# Varying a minibinder against a GxxExxY protein

The starting design was a 75-residue minibinder whose fold included two helices and neighbouring strands. It had no dependable placement on its target, a GxxExxY protein from the Microgenomates group.

Target sequence: MKNQQSDKILYKELSYQIVGALFDAFKSLGSNYQEKYCQRAVEIFLIKRKIPFKREVPVKIAIDNNLIGRHFLDFLISDSVILELKKGNKDNMSDVKQVLMYLKTTGLKLGILAYFGSNGVTYKRIINSDSRHSQMNS

Starting design: MEISIWKKQLDLILDEEKNRLTIYNAELRLKVEALMVKPKGTNAKASVRDLDTGEVYYFNSEDDALEFAAKKARE

Every structure and outcome here reflects a prediction model's picture of the interface, and none was measured in a lab. Each candidate was made from, and compared with, the best design up to that point, called the working design. All mutations were in the binder.

## 1. Leu12Ala and Leu14Trp

With Leu12Ala and Leu14Trp in the first strand, the candidate came out behind the starting design in the prediction. One leucine shrank to a methyl group and the other became a bulky aromatic. Neither design could be placed reliably, so no contact explained the difference. The start remained the working design.

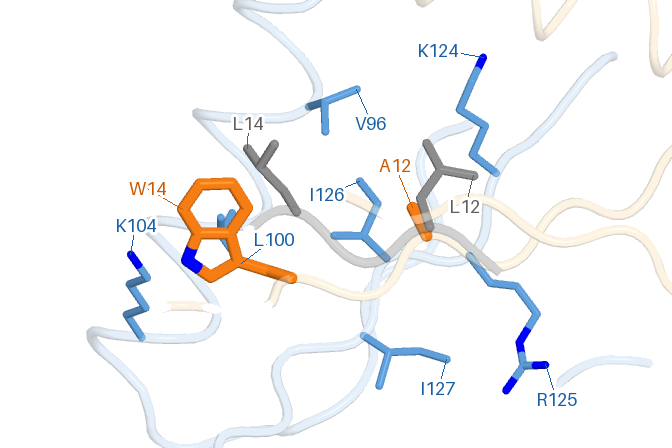
Leu12Ala and Leu14Trp near target Val96, Leu100 and Ile126, with old side chains in gray, new ones in orange and target residues in blue. Throughout, dashed lines are the polar contacts of just the one model drawn; some don't hold up in repeat predictions, and the text doesn't count them.

## 2. Ile5Glu and Glu67Arg

Ile5Glu in the first helix and Glu67Arg in the second made the modelled interaction much stronger, and the binder took up a defined position. Its Glu5 rested against target Phe23. Its Arg67 lay along target Lys90 and Asp91 and hydrogen-bonded to the Asp91 backbone.

Replacing an acid with a long hydrogen-bond donor plausibly suited that aspartate, despite the nearby positive charge of target Lys90. The credit could not be divided between the mutations, and both entered the working design.

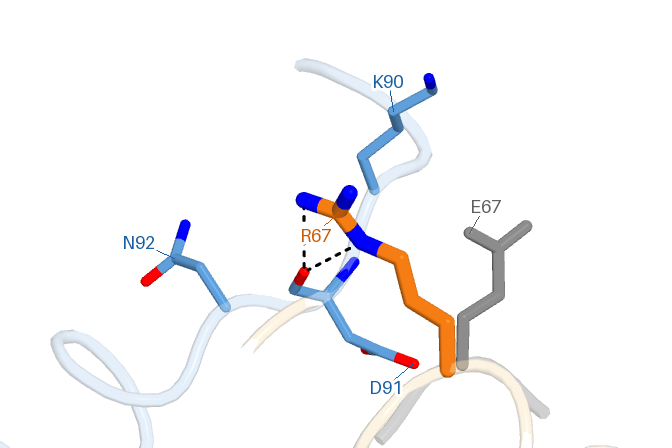
Glu67Arg beside target Lys90, Asp91 and Asn92.

## 3. Leu14Val and Glu62Tyr

Leu14Val in the first strand, paired with Glu62Tyr in the second helix, was predicted to impair binding severely. Binder Leu14 had nestled among target Met93, Lys97 and Leu100, while binder Glu62 had touched Met93 and formed a salt bridge with Lys97.

The candidate had no settled placement. Valine may have been too short to reach this target helix, and tyrosine offered no charge for the bridge. Neither mutation was kept.

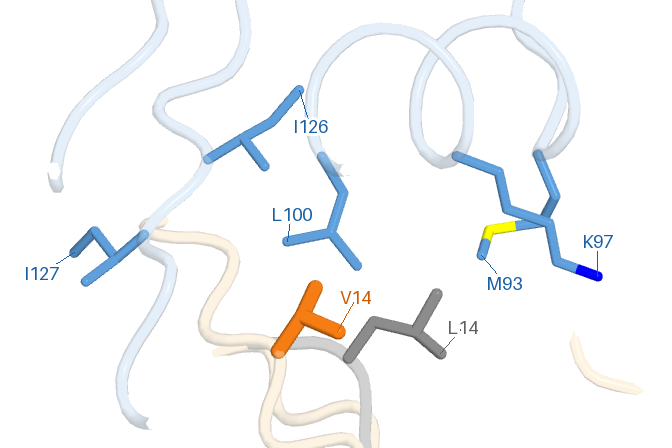
Leu14Val with target Met93, Lys97, Leu100, Ile126 and Ile127.

## 4. Glu2Pro and Leu28Gly

Predicted binding was stronger after the loop mutations Glu2Pro and Leu28Gly. Binder position 2 made no lasting contact as either residue. Binder Leu28 had leaned on target Lys8 and Ile9, whereas glycine only grazed Lys8.

This reduced contact did not explain the gain. Proline restricts the backbone and glycine frees it, so an effect on loop shape was possible. Both mutations were carried forward.

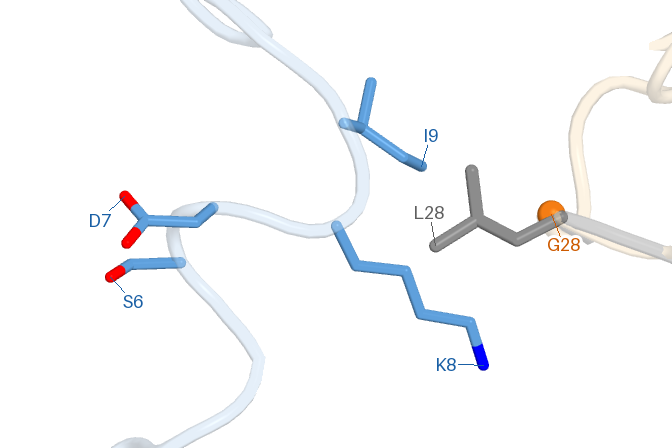
Leu28Gly next to target Ser6, Asp7, Lys8 and Ile9.

## 5. Leu21Phe and Glu62Lys

The candidate carrying Leu21Phe in the second strand and Glu62Lys in the second helix fell far behind in the prediction and could no longer be positioned with confidence. Binder Leu21 had only brushed target Met93. At position 62, lysine put a positive charge where glutamate had paired with target Lys97, probably removing a useful attraction, although the larger phenylalanine could also have interfered. The working design stood.

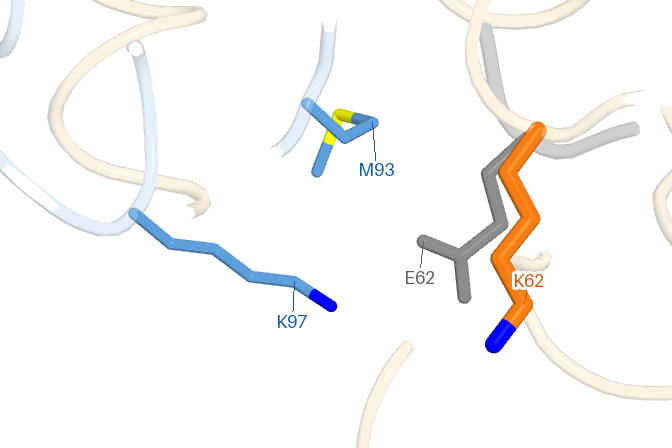
Glu62Lys, overlaid on the working design's pose, with target Met93 and Lys97.

## 6. Glu62Arg and Arg67Asp

Two charge reversals in the second helix, Glu62Arg and Arg67Asp, left the modelled interaction much weaker. Binder Arg62 made no salt bridge to target Lys97 and scarcely reached Met93. Binder Asp67 lost the arginine's packing and backbone hydrogen bond, and placed its negative charge near target Asp91.

The helix's net charge was unchanged, which suggested that the location of each charge mattered. The pair was dropped.

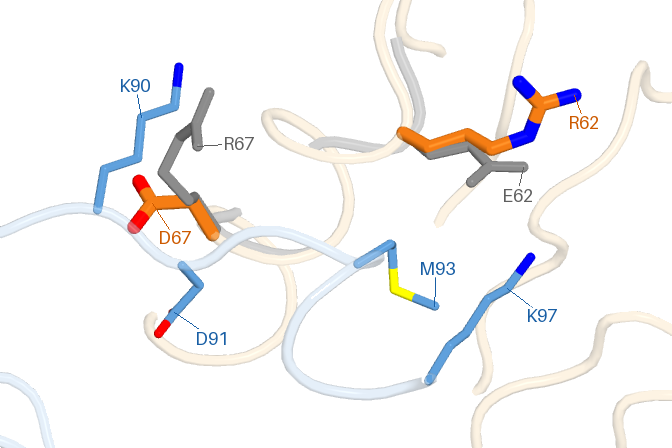
Arg67Asp and Glu62Arg with target Lys90, Asp91, Met93 and Lys97.

## 7. Glu17Asn and Arg67Asn

Predicted binding was far weaker with Glu17Asn in a loop and Arg67Asn in the second helix. No reliable pose remained. Binder Glu17 had held no regular contact, so suspicion fell more on position 67, where asparagine was probably too short to lie along target Lys90 and reach the Asp91 backbone. An indirect effect of the loop mutation was also possible, and neither was retained.

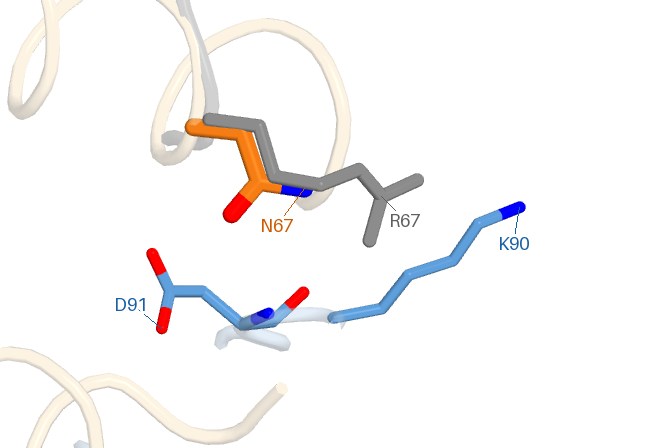
Arg67Asn, superimposed on the working design's pose, beside target Lys90 and Asp91.

## 8. Ile3Asp and Gln9Glu

Together, Ile3Asp in the first helix and Gln9Glu in the following loop were predicted to improve binding. Binder position 3 had no persistent contact before or after. Binder Glu9 kept the glutamine's contacts with target Tyr123 and Arg125 and added a hydrogen bond to Tyr123, while binder Trp6 lost touch with target Ser15.

A carboxylate accepts hydrogen bonds well and may have suited the positive surroundings, though its effect was not isolated. This candidate became the working design.

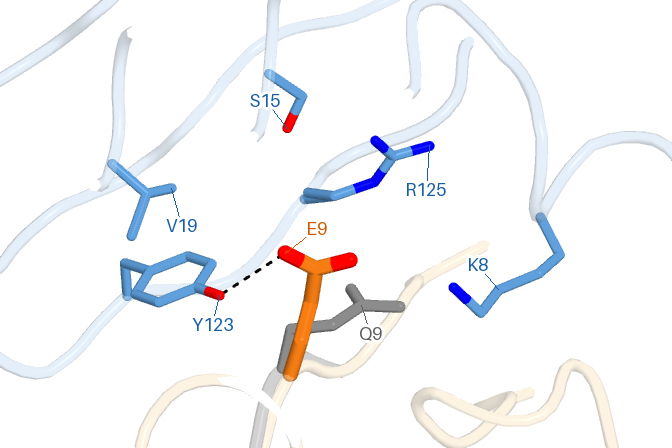
Gln9Glu with target Tyr123 and Arg125, alongside Lys8, Ser15 and Val19.

## 9. Leu10Asp and Leu14Tyr

Leu10Asp and Leu14Tyr, both in the first strand, weakened the modelled interaction sharply. Binder Leu10 had shared a backbone hydrogen bond with target Arg125, but aspartate made only glancing contact. Binder Tyr14 still met target Met93, Lys97 and Leu100, and elsewhere binder Met1 left target Phe23.

Aspartate generally fits strands poorly and may have disturbed the pairing, though tyrosine's bulk could have contributed. Both were set aside.

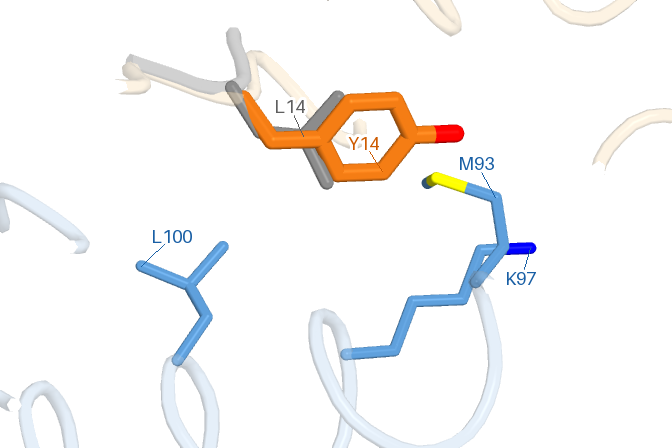
Leu14Tyr among target Met93, Lys97 and Leu100.

## 10. Tyr24Asn and Ala26Glu

Tyr24Asn in the second strand and Ala26Glu in the adjoining loop put the candidate far behind in the prediction. Neither position engaged the target consistently in either design, but binder Leu14 lost its contact with target Lys97. The contacts left so large a drop mostly unexplained; removing the tyrosine may have unsettled the binder's own fold. The working design was unchanged.

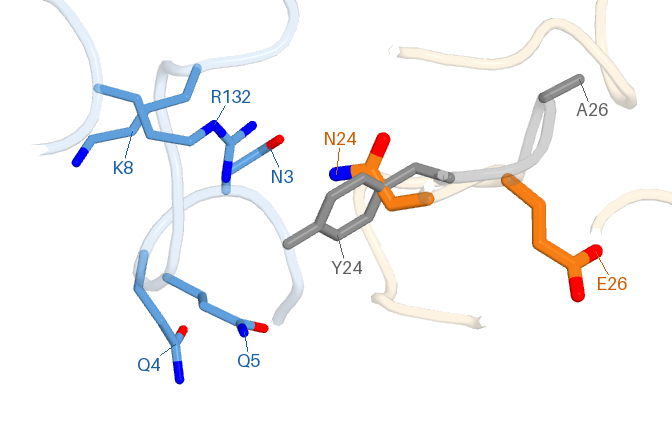
Tyr24Asn and Ala26Glu with target Asn3, Gln4, Gln5, Lys8 and Arg132.

## 11. Leu10Lys and Asp63Ser

Combining Leu10Lys in the first strand with Asp63Ser in the second helix was predicted to impair binding greatly. Binder Ser63 preserved the aspartate's contact with target Asn92 and its hydrogen bond to the Met93 backbone. Binder Lys10, however, lost the backbone bond to target Arg125 and only skimmed that residue.

Packing also disappeared between binder Asp11 and target Arg125, and between binder Leu12 and target Ile126. A loosened strand seemed the likelier cause, outweighing any relief as the charges of binder Arg67 and target Lys90 separated. The candidate was discarded.

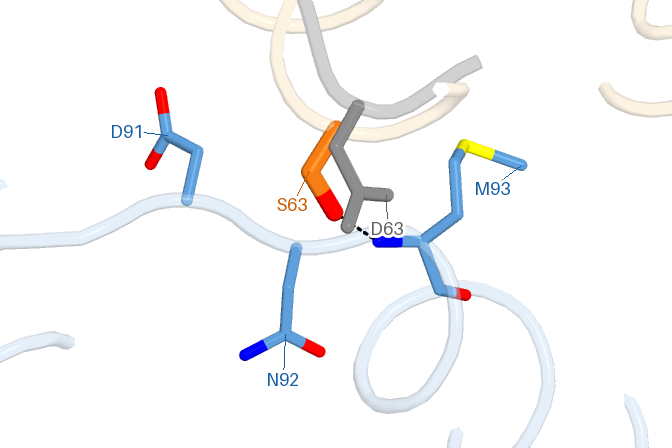
Asp63Ser beside target Asp91, Asn92 and Met93.

## 12. Leu66His and Arg74Lys

The modelled interaction got much weaker with Leu66His and Arg74Lys in the second helix. Binder Leu66 had covered target Asp91, Asn92 and Met93. Histidine hydrogen-bonded to Asp91 and traded the Asn92 contact for target Lys124. Binder Lys74 made no stable contact, whereas arginine had sat near the like charge of Lys124.

Although some of this looked favorable locally, the binder shifted and its Arg67 stopped resting on target Lys90. Leucine may have seated the helix better. Neither mutation went forward.

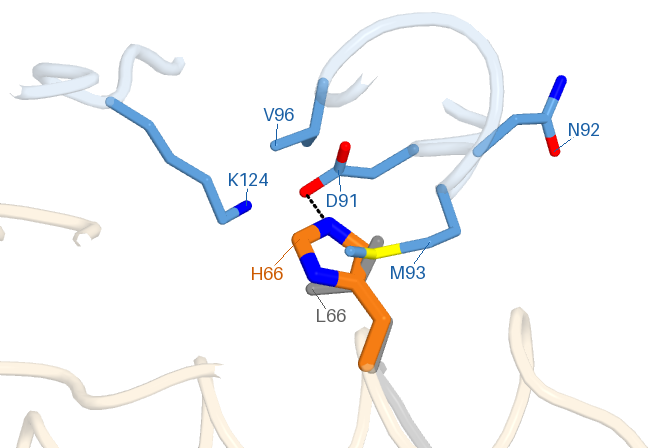
Leu66His with target Asp91, Asn92, Met93, Val96 and Lys124.

## 13. Asp11Gln and Glu62Met

Asp11Gln in the first strand and Glu62Met in the second helix gave far weaker predicted binding. Binder Gln11 still lay against target Arg125 and Ile127, but a hydrogen bond replaced the salt bridge to Arg125. Binder Met62 held neither target Met93 nor Lys97.

The pose moved: binder Glu9 left target Tyr123 for Thr122, binder Lys8 met Tyr123, and binder Trp6 replaced Met1 against target Phe23. The lost charge pairs had probably helped hold the binder in register, and the working design kept both acids.

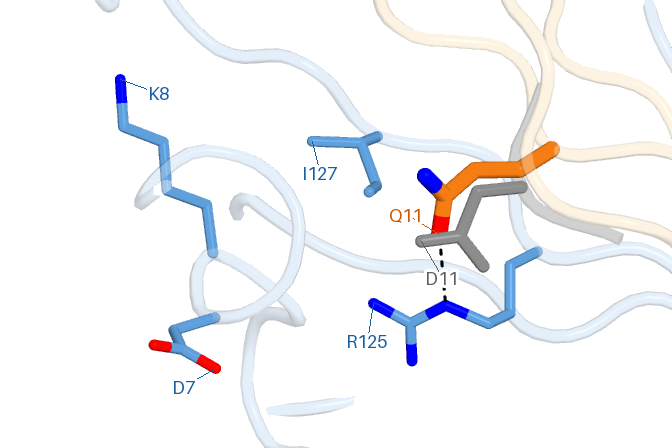
Asp11Gln with target Arg125, Ile127, Asp7 and Lys8.

## 14. Glu17Leu and Leu30Phe

With the loop mutations Glu17Leu and Leu30Phe, the candidate finished far behind in the prediction. It had no trustworthy placement, yet neither original residue had been in sustained contact with the target. The contacts therefore offered no explanation, and the working design stayed as it was.

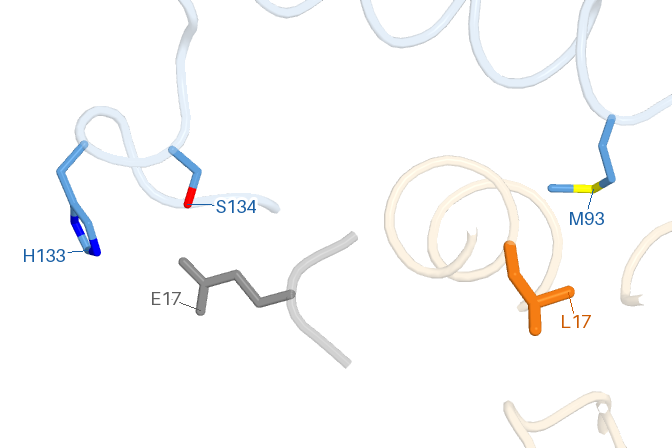
Glu17Leu, laid over the working design's pose, with target Met93, His133 and Ser134.

## 15. Ala26Ser and Ala70Val

Ala26Ser in a loop and Ala70Val in the second helix left predicted binding about the same. Binder position 26 remained without a regular partner. Binder Ala70 had lightly touched target Asp91 and Lys124, and valine made fuller contact with Lys124 alone. These modest substitutions appeared to be tolerated together, but brought no clear benefit and were not adopted.

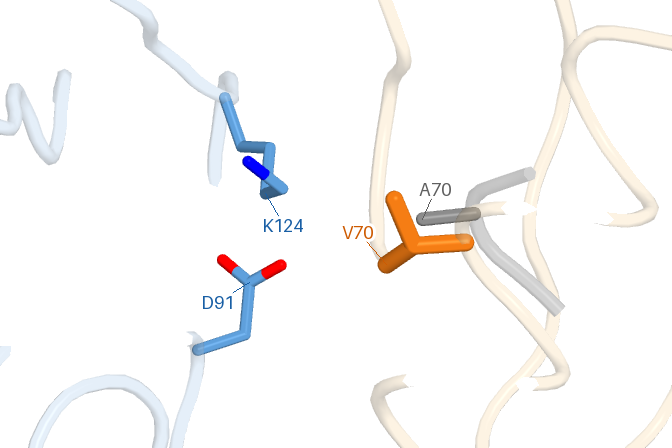
Ala70Val near target Asp91 and Lys124.

## 16. Leu10Gln and Asp11Glu

The adjacent strand mutations Leu10Gln and Asp11Glu were predicted to impair binding heavily. Both the backbone hydrogen bond and the salt bridge to target Arg125 survived. Binder Gln10, Leu12 and Arg67 even gained contacts with target Lys124, Val96 and Asn92, respectively.

However, binder Glu9 lost its hydrogen bond to target Tyr123, and binder Leu12 and Leu14 parted from target Ile126 and Lys97, respectively. A polar residue at position 10 or a longer acid at 11 may have changed how the whole strand sat. Neither was kept.

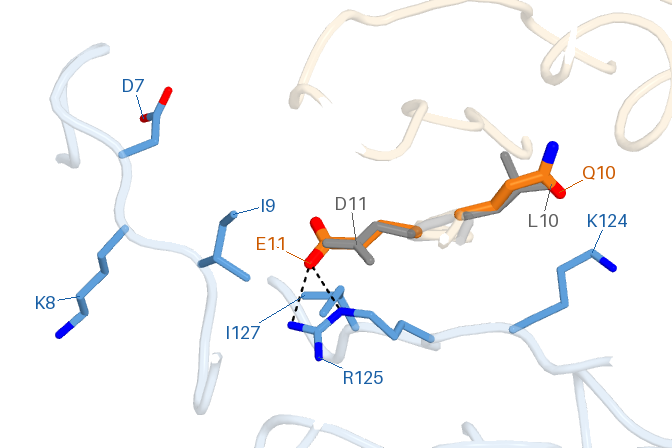
Asp11Glu and Leu10Gln with target residues including Lys124, Arg125 and Ile127.

## 17. Glu5Arg and Met36Arg

After Glu5Arg in the first helix and Met36Arg in a loop, the modelled interaction was much weaker. Binder Arg5 gave up the contact with target Phe23. Binder Met36 had rested on target Met93, whereas arginine brought a positive charge close to target Lys97. Lost packing and added repulsion were both plausible causes, and the working design was retained.

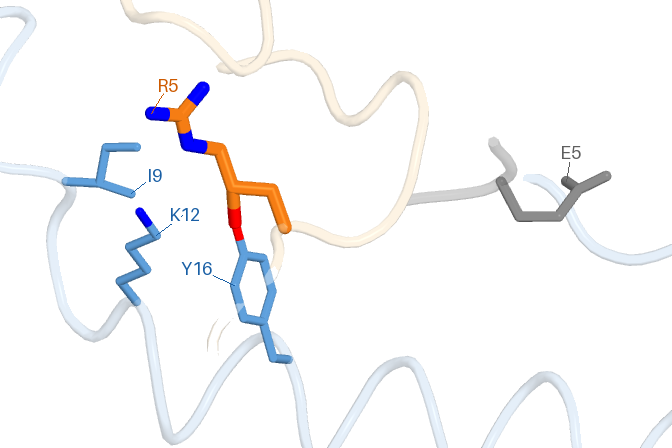
Glu5Arg, with the earlier binder overlaid on the candidate's pose, near target Ile9, Lys12 and Tyr16.

## The final design and what the predictions favor

Candidate 8 was the best overall. It carried Glu2Pro, Ile3Asp, Ile5Glu, Gln9Glu, Leu28Gly and Glu67Arg, and came out far ahead of the start in the prediction, with a confidently modelled interface.

Final design: MPDSEWKKELDLILDEEKNRLTIYNAEGRLKVEALMVKPKGTNAKASVRDLDTGEVYYFNSEDDALRFAAKKARE

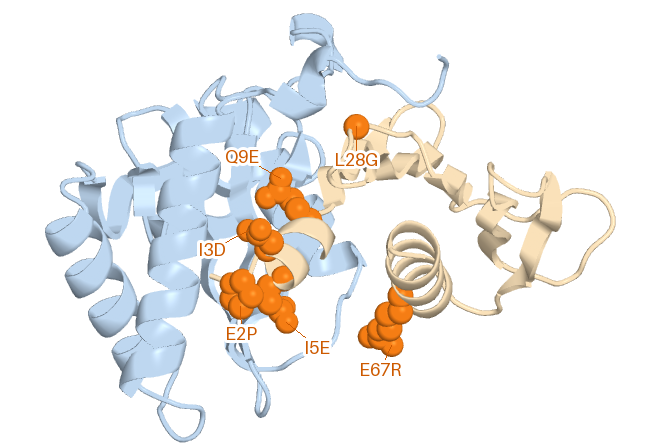
The whole final complex, with the target in pale blue, the binder in pale orange and side chains that differ from the start as orange spheres.

Because mutations always came in pairs, preferences at single positions are inferences. The predictions favor a binder strand that pairs with the target's, through backbone hydrogen bonds from binder Leu10 and Leu12 to target Arg125 and Ile127. Along it they favor glutamate at 9 for target Tyr123, aspartate at 11 for target Arg125, and aliphatic side chains at 10, 12, 13 and 14, the last reaching target Met93, Lys97 and Leu100. Binder Glu16, never varied, adds a salt bridge to target Lys104.

On the second helix, they favor glutamate at 62 opposite target Lys97, a small hydrogen-bonding residue at 63 for the target's Met93 backbone, leucine at 66 against target Asp91 to Met93, and arginine at 67 for the Asp91 backbone. Binder Met36 adds nonpolar contact with target Met93, while binder Met1, Glu5 and Trp6 cover the target helix bearing Tyr16, Val19 and Phe23.

The predictions disfavor polar residues at binder position 10, smaller or aromatic replacements at 14, loss of the acid at 62, acidic or short residues at 67, and positive charge near target Lys97. They also call for care at binder positions without direct contacts, such as 17, 24 and 30, where mutations accompanied large losses in predicted binding.